# Mutating a minibinder against an HTH arsR-type domain-containing protein

Target sequence: MFQKKYYFCSMDVGIIEKAANAIADKHRLSIIMEVAHKGKIVCGDVCCLCSLSQPTVSHHVKILVDSGVLNSVKSGRIVELTLNKEMMKQLSMFFLKLS

Starting binder sequence: SEEAARRRAEIRDLRLEIRVMKTVLEVAEEKGYSPYEIFKAPLQPVYEELARWLARKKGENYEEGEEVPEMSIEELWEVVRELERRLRELEAEA

Predicted complex (target, then binder):
Amino acid sequence: MFQKKYYFCSMDVGIIEKAANAIADKHRLSIIMEVAHKGKIVCGDVCCLCSLSQPTVSHHVKILVDSGVLNSVKSGRIVELTLNKEMMKQLSMFFLKLS
Amino acid sequence: SEEAARRRAEIRDLRLEIRVMKTVLEVAEEKGYSPYEIFKAPLQPVYEELARWLARKKGENYEEGEEVPEMSIEELWEVVRELERRLRELEAEA
Repeated sequence: MFQKKYYFCSMDVGIIEKAANAIADKHRLSIIMEVAHKGKIVCGDVCCLCSLSQPTVSHHVKILVDSGVLNSVKSGRIVELTLNKEMMKQLSMFFLKLS
Repeated sequence: SEEAARRRAEIRDLRLEIRVMKTVLEVAEEKGYSPYEIFKAPLQPVYEELARWLARKKGENYEEGEEVPEMSIEELWEVVRELERRLRELEAEA
């Protein structure tokens, strides 16, 4: 029996579900791990870091940004990706409700 | 009914947790990361709660704030299998 004493529900379940689905993919989780480890990465570098084609990377990055898991900031031709720490906190709290 | 809706939501949420956990473990195995490393950046609170849950199943108790034991990837697959058992139970009741 899972203990439920340690969690909060502060975000719309639909938003959390979208974010959870976004991270439940091997390629997207690999991208997330690279961003988390480096703090910030240039979107153009993802192909090399994750061994994915550019169209595949663009697809996955769009999903991650649209879900709120990653933030993107465009500076000229460069797009920088960072982890949305608030979203990761909410995802952790969501999973703690289940465990 | 309200009870049926709650059950459907519980099934949905449990399926998501199982899928995320499997994805995390598969990536950890593929990349050679320890489970601690892969959880640390995005999901540290989940790691700590799971470690306490596994300890309780073994008859050990770790209080909030205490340093939790390190989990092996094998132990985390056990958690996934336990969640899958729970899911099957919920599905059979529906």

The target was an HTH arsR-type domain-containing protein, or possibly one domain of it. The 94-residue starting binder laid its first helix along target residues E17 to L29 and against target F94, F95 and L98. Its second helix reached target M33 and M88, and its third lay against target S92, F95 and L96.

All structures and binding effects described here were computed, not measured. Each mutant was made from, and compared with, the running best, initially the starting design.

## D13L

Binder D13, in the first helix, rested against target F94 and L98. Due to D13L, the predicted interaction was reinforced, and this mutant became the running best. The leucine touched target V13, E17 and F94. It probably suited this largely nonpolar patch better than aspartate, whose charge is costly to bury and could repel target E17.

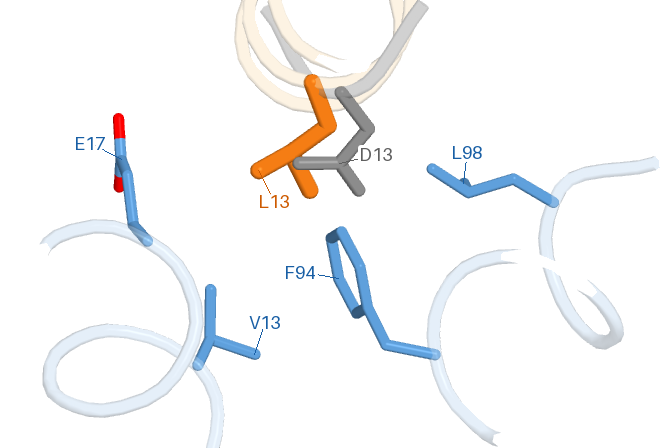
D13L, with the old side chain in gray, the new one in orange, and target V13, E17, F94 and L98 in blue. The close-ups each come from a single predicted structure, whose polar contacts are dashed; a bond that most other predictions lack is treated as absent in the text.

## R12N+T23I

In the first helix, binder R12 formed a salt bridge with target E17, while binder T23 touched target A24, D25 and K26. Once R12N+T23I was made, the modelled interaction was undermined, and the pair was dropped. The asparagine only grazed target E17, whereas the isoleucine kept threonine's neighbours. The lost salt bridge was a plausible cause, but neither mutation was tested alone.

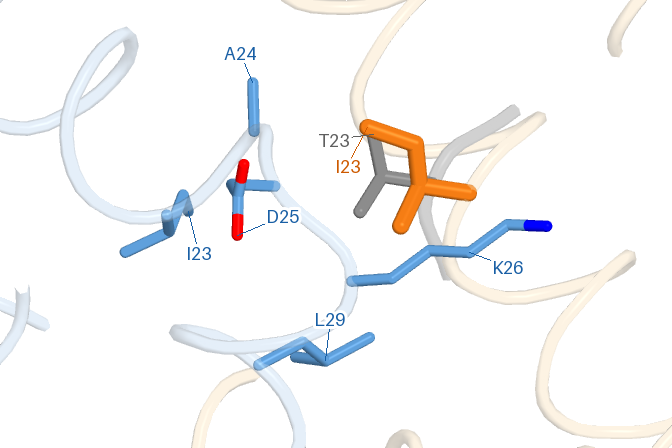
T23I beside target I23, A24, D25, K26 and L29.

## E17I+P42H

Binder E17, in the first helix, lay against target F95, and binder P42, in the second, brushed target M88. Swapping in E17I+P42H left a far weaker predicted binder, which was discarded. The isoleucine touched target F95 and L98. The histidine reached target A36, L83 and M88 and made a backbone hydrogen bond to target S92, while binder L16 lost target N21. The added contacts did not explain the drop, though partly burying a polar ring may have been costly.

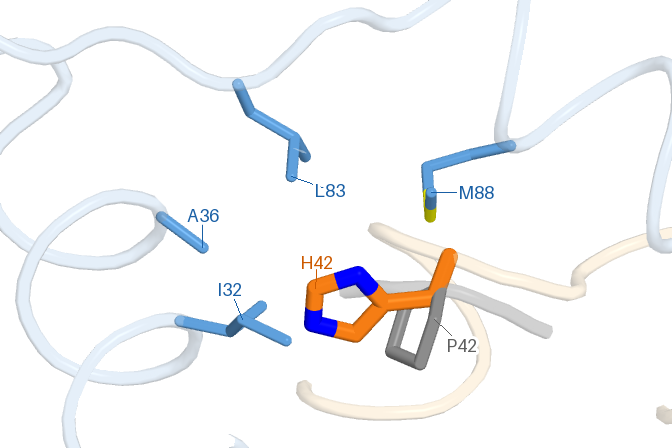
P42H among target I32, A36, L83 and M88.

## V68P

Binder V68 sat in a loop with no lasting hold on the target. After V68P, the computed affinity was about the same, and valine was retained. Proline made no steady contact either, so any stiffening of the loop probably mattered little to the interface.

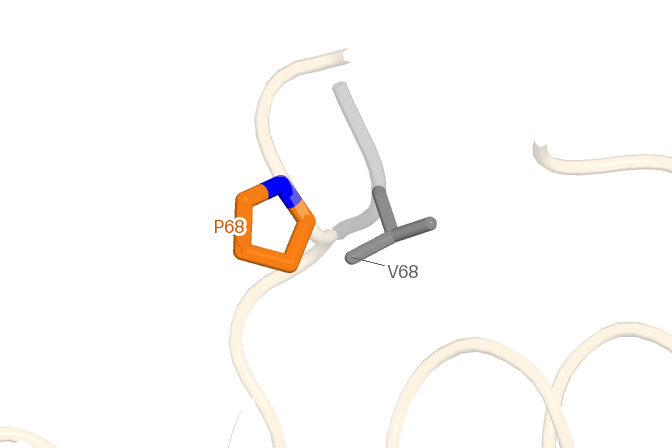
V68P, with the old binder overlaid on the new pose and no target residue near enough to draw.

## T23Y+P45M

Binder T23 touched target A24, D25 and K26, and binder P45, in the third helix, skimmed target S92 and L96. With T23Y+P45M, the predicted strength of the interaction was essentially undisturbed, and neither mutation was kept. The tyrosine added target L29, while the methionine found no steady partner. The binder shifted, bringing its V27 against target S30 and M33 but losing contacts with target E17 and A20. Gains and losses may have cancelled.

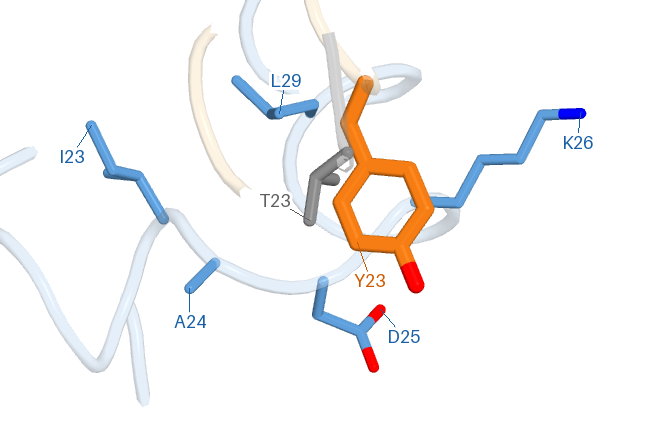
T23Y beside target I23, A24, D25, K26 and L29.

## V20I

Binder V20, in the first helix, sat against target A20 and F95. Once V20I was made, the modelled interaction stayed about as strong as in the running best, which remained in place. The isoleucine also reached target I23 and A24, but binder T23 lost target A24 and binder V27 lost target L29. The extra carbon seemed to redistribute the packing without improving it.

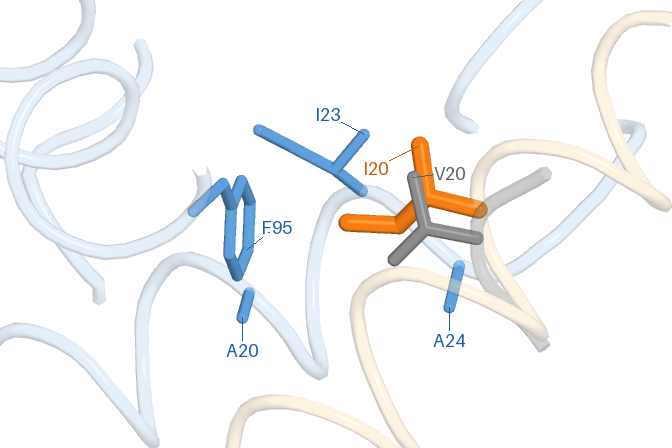
V20I among target A20, I23, A24 and F95.

## L50M

Binder L50, in the third helix, had no persistent contact with the target. Swapping in L50M gave a stronger predicted binder, and the mutation was carried forward. Methionine made no steady contact either, although binder E17 gained a hydrogen bond to target S99. An indirect adjustment was possible, but the contacts offered no direct explanation.

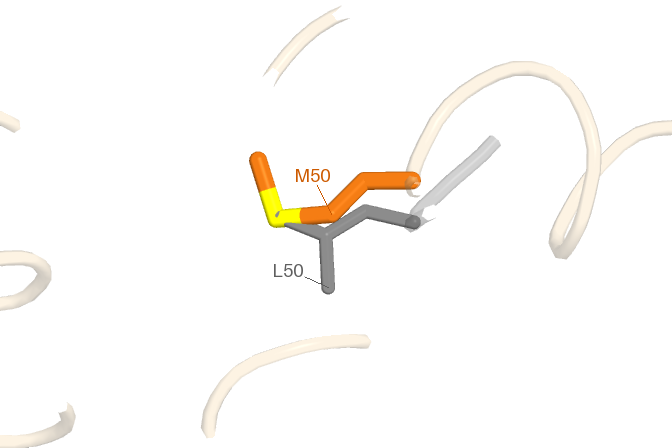
L50M, with no target residue close enough to be shown.

## E17L

Binder E17 now touched target F95 and hydrogen-bonded to target S99. After E17L, the predicted affinity was lower, so glutamate stayed. Leucine kept the contact with target F95, but its side chain could not form the hydrogen bond. Binder V20 also traded target A20 and F95 for I23 and A24. In this background, the leucine apparently offered too little in return.

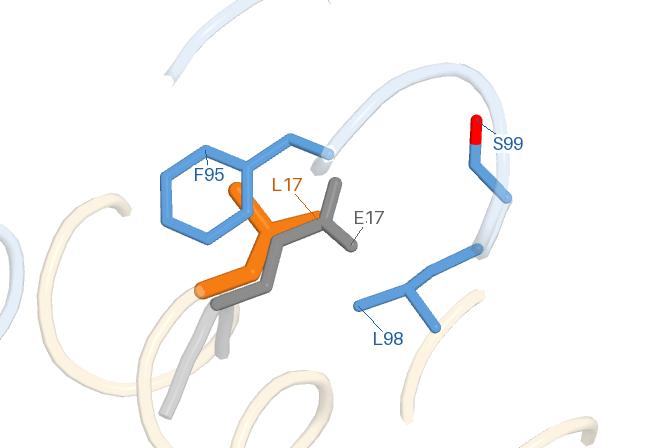
E17L near target F95, L98 and S99.

## A41V+P45E

Binder A41, in the second helix, only just reached target A36, and binder P45 lay against target S92 and M93. Due to A41V+P45E, the computed interaction was reinforced, and both mutations joined the running best. The valine nestled against target M33 and A36. The glutamate kept proline's neighbours and hydrogen-bonded to target S92, as did the backbone at binder positions 44 to 46. Fuller nonpolar packing and the new hydrogen bonds could each have contributed.

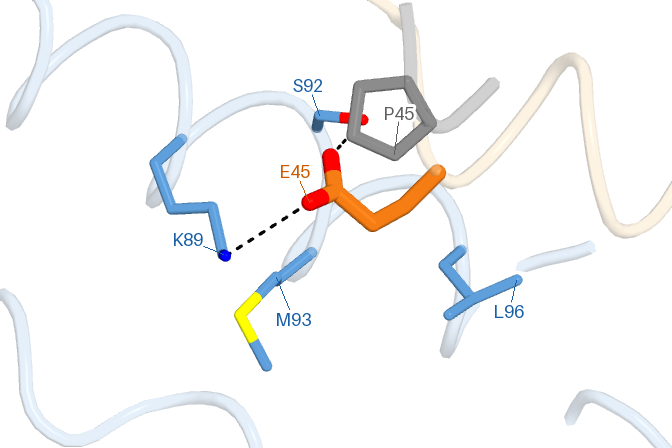
P45E beside target K89, S92, M93 and L96.

## R19V+V27L

In the first helix, binder R19 hydrogen-bonded to target N21 and touched target A24, while binder V27 met target K26 and L29. Once R19V+V27L was made, the predicted interaction was severely undermined, and the pair was rejected. The new valine kept only target A24 and the leucine only target K26. The binder also moved, and its V41 lost target M33. Either the missing hydrogen bond or a poorly fitting leucine could have been responsible.

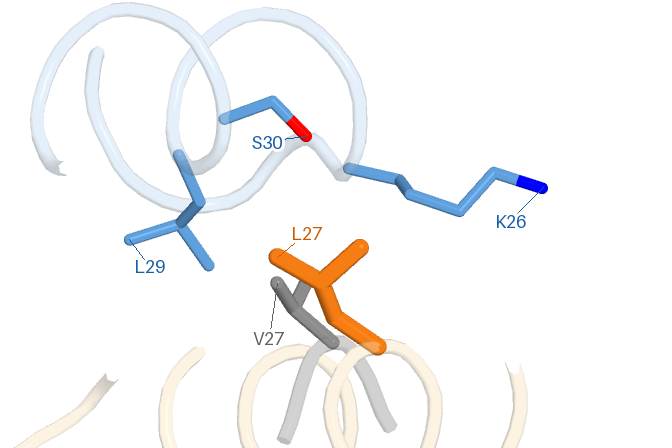
V27L next to target K26, L29 and S30.

## L13D+V41A

Binder L13 touched target V13, E17 and F94, and binder V41 touched target M33 and A36. Swapping in L13D+V41A, which restored both starting residues, left a much weaker predicted binder that was not kept. The aspartate sat near the like charge of target E17, the alanine scarcely reached its neighbours, and backbone hydrogen bonds from binder Q44 and E45 to target S92 disappeared. Repulsion and looser packing were both likely contributors.

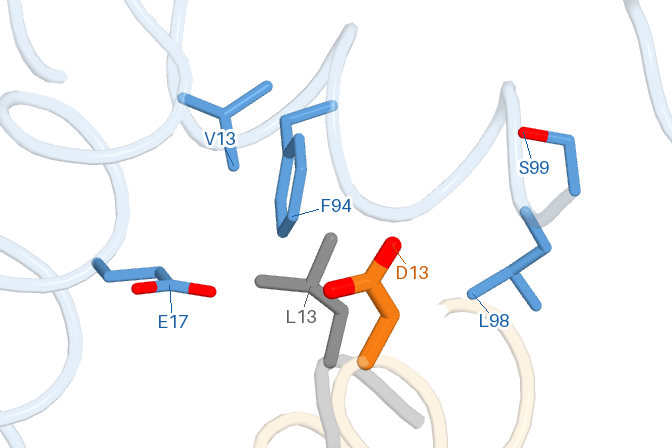
L13D among target V13, E17, F94, L98 and S99.

## L43F

Binder L43, in the loop between the second and third helices, leaned on target F95. After L43F, the modelled affinity was lower, and leucine was retained. The phenylalanine still touched target F95, but binder V46 lost that residue and binder W53 lost target F2. The larger ring may have crowded out its neighbours without gaining a partner of its own.

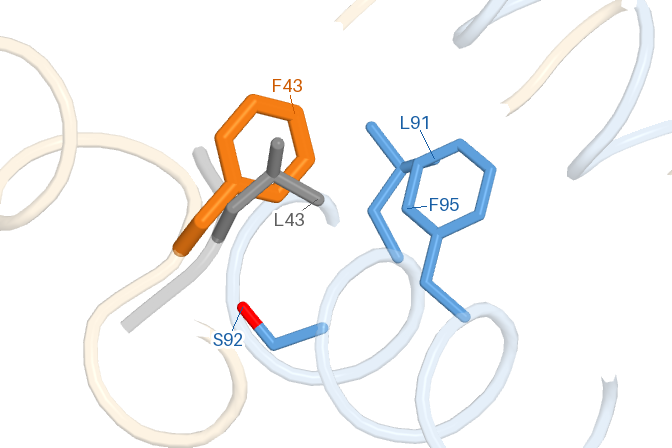
L43F near target L91, S92 and F95.

## T23F

Binder T23 was in contact with target A24, D25, K26 and L29. Due to T23F, the predicted interaction was greatly undermined, and threonine stayed. The phenylalanine missed target L29, and the binder settled differently, its L13, L16 and V20 losing target V13, E17 and A20, respectively. The ring probably displaced the first helix. Size alone was an incomplete explanation, since tyrosine had been tolerated alongside P45M. A hydroxyl, shared by threonine and tyrosine, might suit the charged target residues nearby.

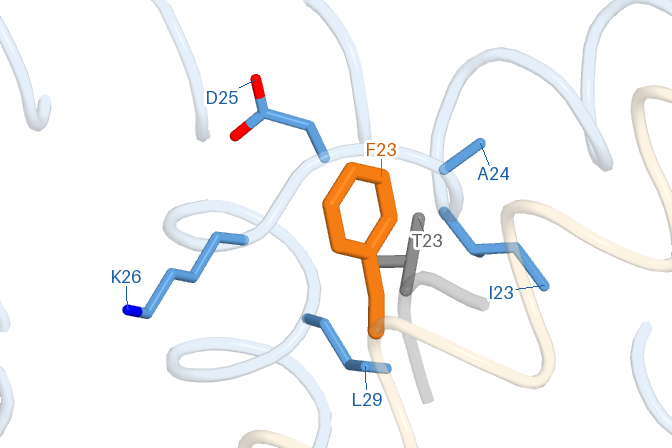
T23F beside target I23, A24, D25, K26 and L29.

## L16S+T23L

Binder L16, in the first helix, covered target E17, A20 and N21, while binder T23 touched target A24, D25, K26 and L29. Once L16S+T23L was made, the computed interaction was sharply weakened, and the running best stood. The serine only brushed target A20 and N21, the new leucine missed target K26, and the binder shifted. Serine probably left a gap, though a wholly nonpolar residue at binder position 23 may also have hurt.

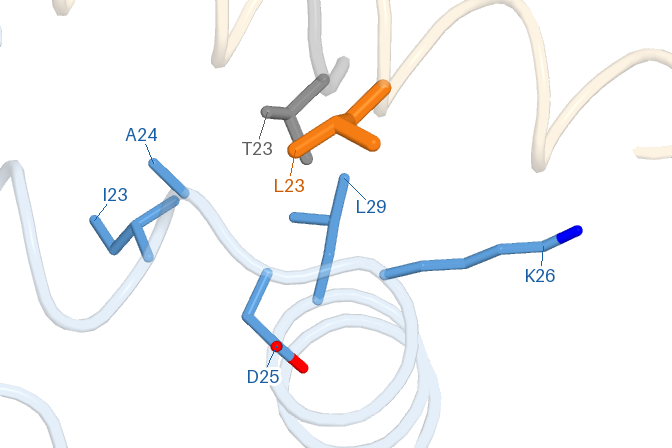
T23L beside target I23, A24, D25, K26 and L29.

## L13R

Binder L13 lay against target V13, E17 and F94. Swapping in L13R produced a weaker predicted binder, so leucine remained. Rather than pairing with target E17, the arginine touched target F94 and K97 and hydrogen-bonded to the backbone of target F95. Together with the aspartate results, this suggested that the patch preferred a nonpolar side chain to either charge.

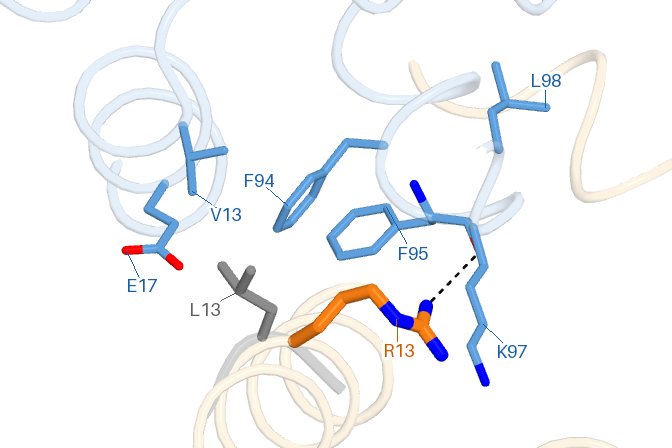
L13R among target V13, E17, F94, F95, K97 and L98.

## E17V+P42I

Binder E17 touched target F95 and hydrogen-bonded to target S99, and binder P42 now met target I23. After E17V+P42I, the predicted affinity was about the same, and the pair was not adopted. The valine kept target F95 without the hydrogen bond. The isoleucine spanned target L29 and M88, and binder L43 gained target L91 and S92. Better packing around binder position 42 may have offset a loss at 17.

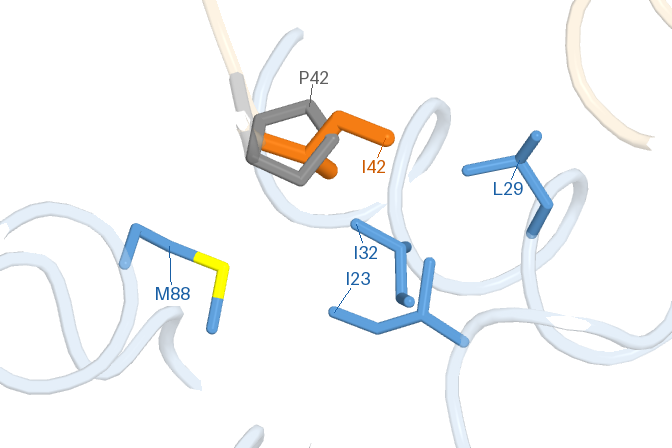
P42I among target I23, L29, I32 and M88.

## E17L+P42I

Binder E17 again started against target F95 and S99, and binder P42 against target I23. Due to E17L+P42I, the modelled interaction was reinforced, and this mutant became the running best. The leucine touched target F95, the isoleucine met target L29 and M88, and binder L43 gained target L91.

Only binder position 17 distinguished this mutant from the previous one, so leucine outdid valine here, perhaps through its longer reach. E17L alone had lowered predicted affinity, which suggested that it needed P42I, although that earlier mutant also lacked A41V+P45E.

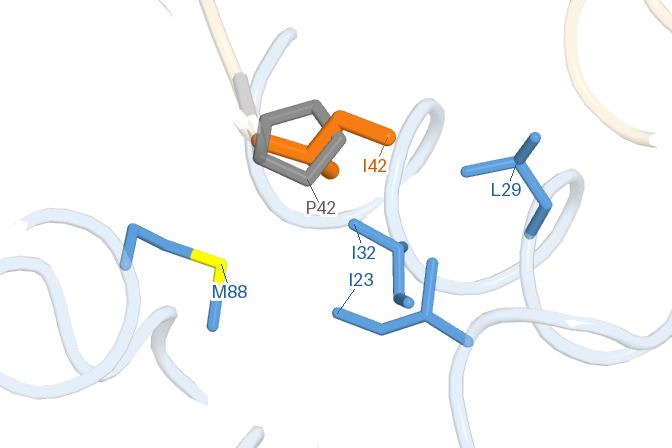
P42I with target I23, L29, I32 and M88 around it.

## The resulting design

The overall best carried D13L+E17L+A41V+P42I+P45E+L50M. It was predicted to bind far better than the starting design, and its interface was modelled with confidence.

Final binder sequence: SEEAARRRAEIRLLRLLIRVMKTVLEVAEEKGYSPYEIFKVILQEVYEEMARWLARKKGENYEEGEEVPEMSIEELWEVVRELERRLRELEAEA

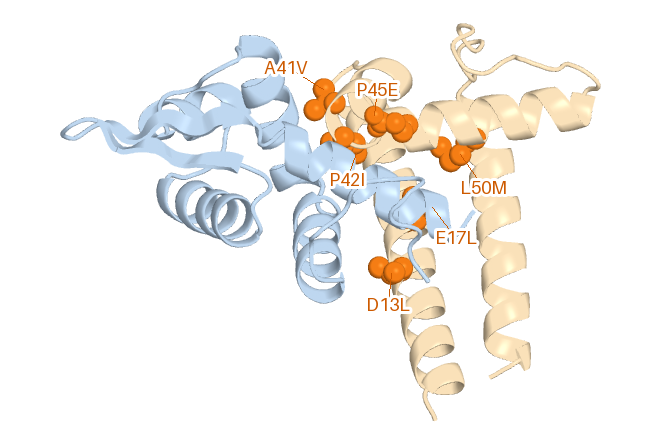
The whole final complex, with the target in pale blue, the binder in pale orange, and side chains that differ from the start as orange spheres.

## What this target wants from a binder

The predictions favored aliphatic side chains across the target's nonpolar surface. Leucines at binder positions 13 and 16 covered the area around target E17, A20, F95 and L98, and binder L43 met target L91 and F95. Binder V41 against target M33 and A36 was favored together with E45. Likewise, binder I42 against target L29 and M88 was favored together with binder L17 against target F95. Methionine at binder position 50 helped without any steady contact.

The favored design also matched the target's polar groups. Binder R12 formed a salt bridge with target E17, and binder E26 and E30 did so with target K26. Binder R19 hydrogen-bonded to target N21, and binder E45 to target S92. A small, polar threonine sufficed at binder position 23.

On the binder, the predictions argued against a charge at 13, phenylalanine at 23 or 43, and E17L on its own. Less certainly, because they came in pairs, they also disfavored replacing R12 or R19, shrinking L16, enlarging V27, putting isoleucine or leucine at 23, and combining isoleucine at 17 with histidine at 42.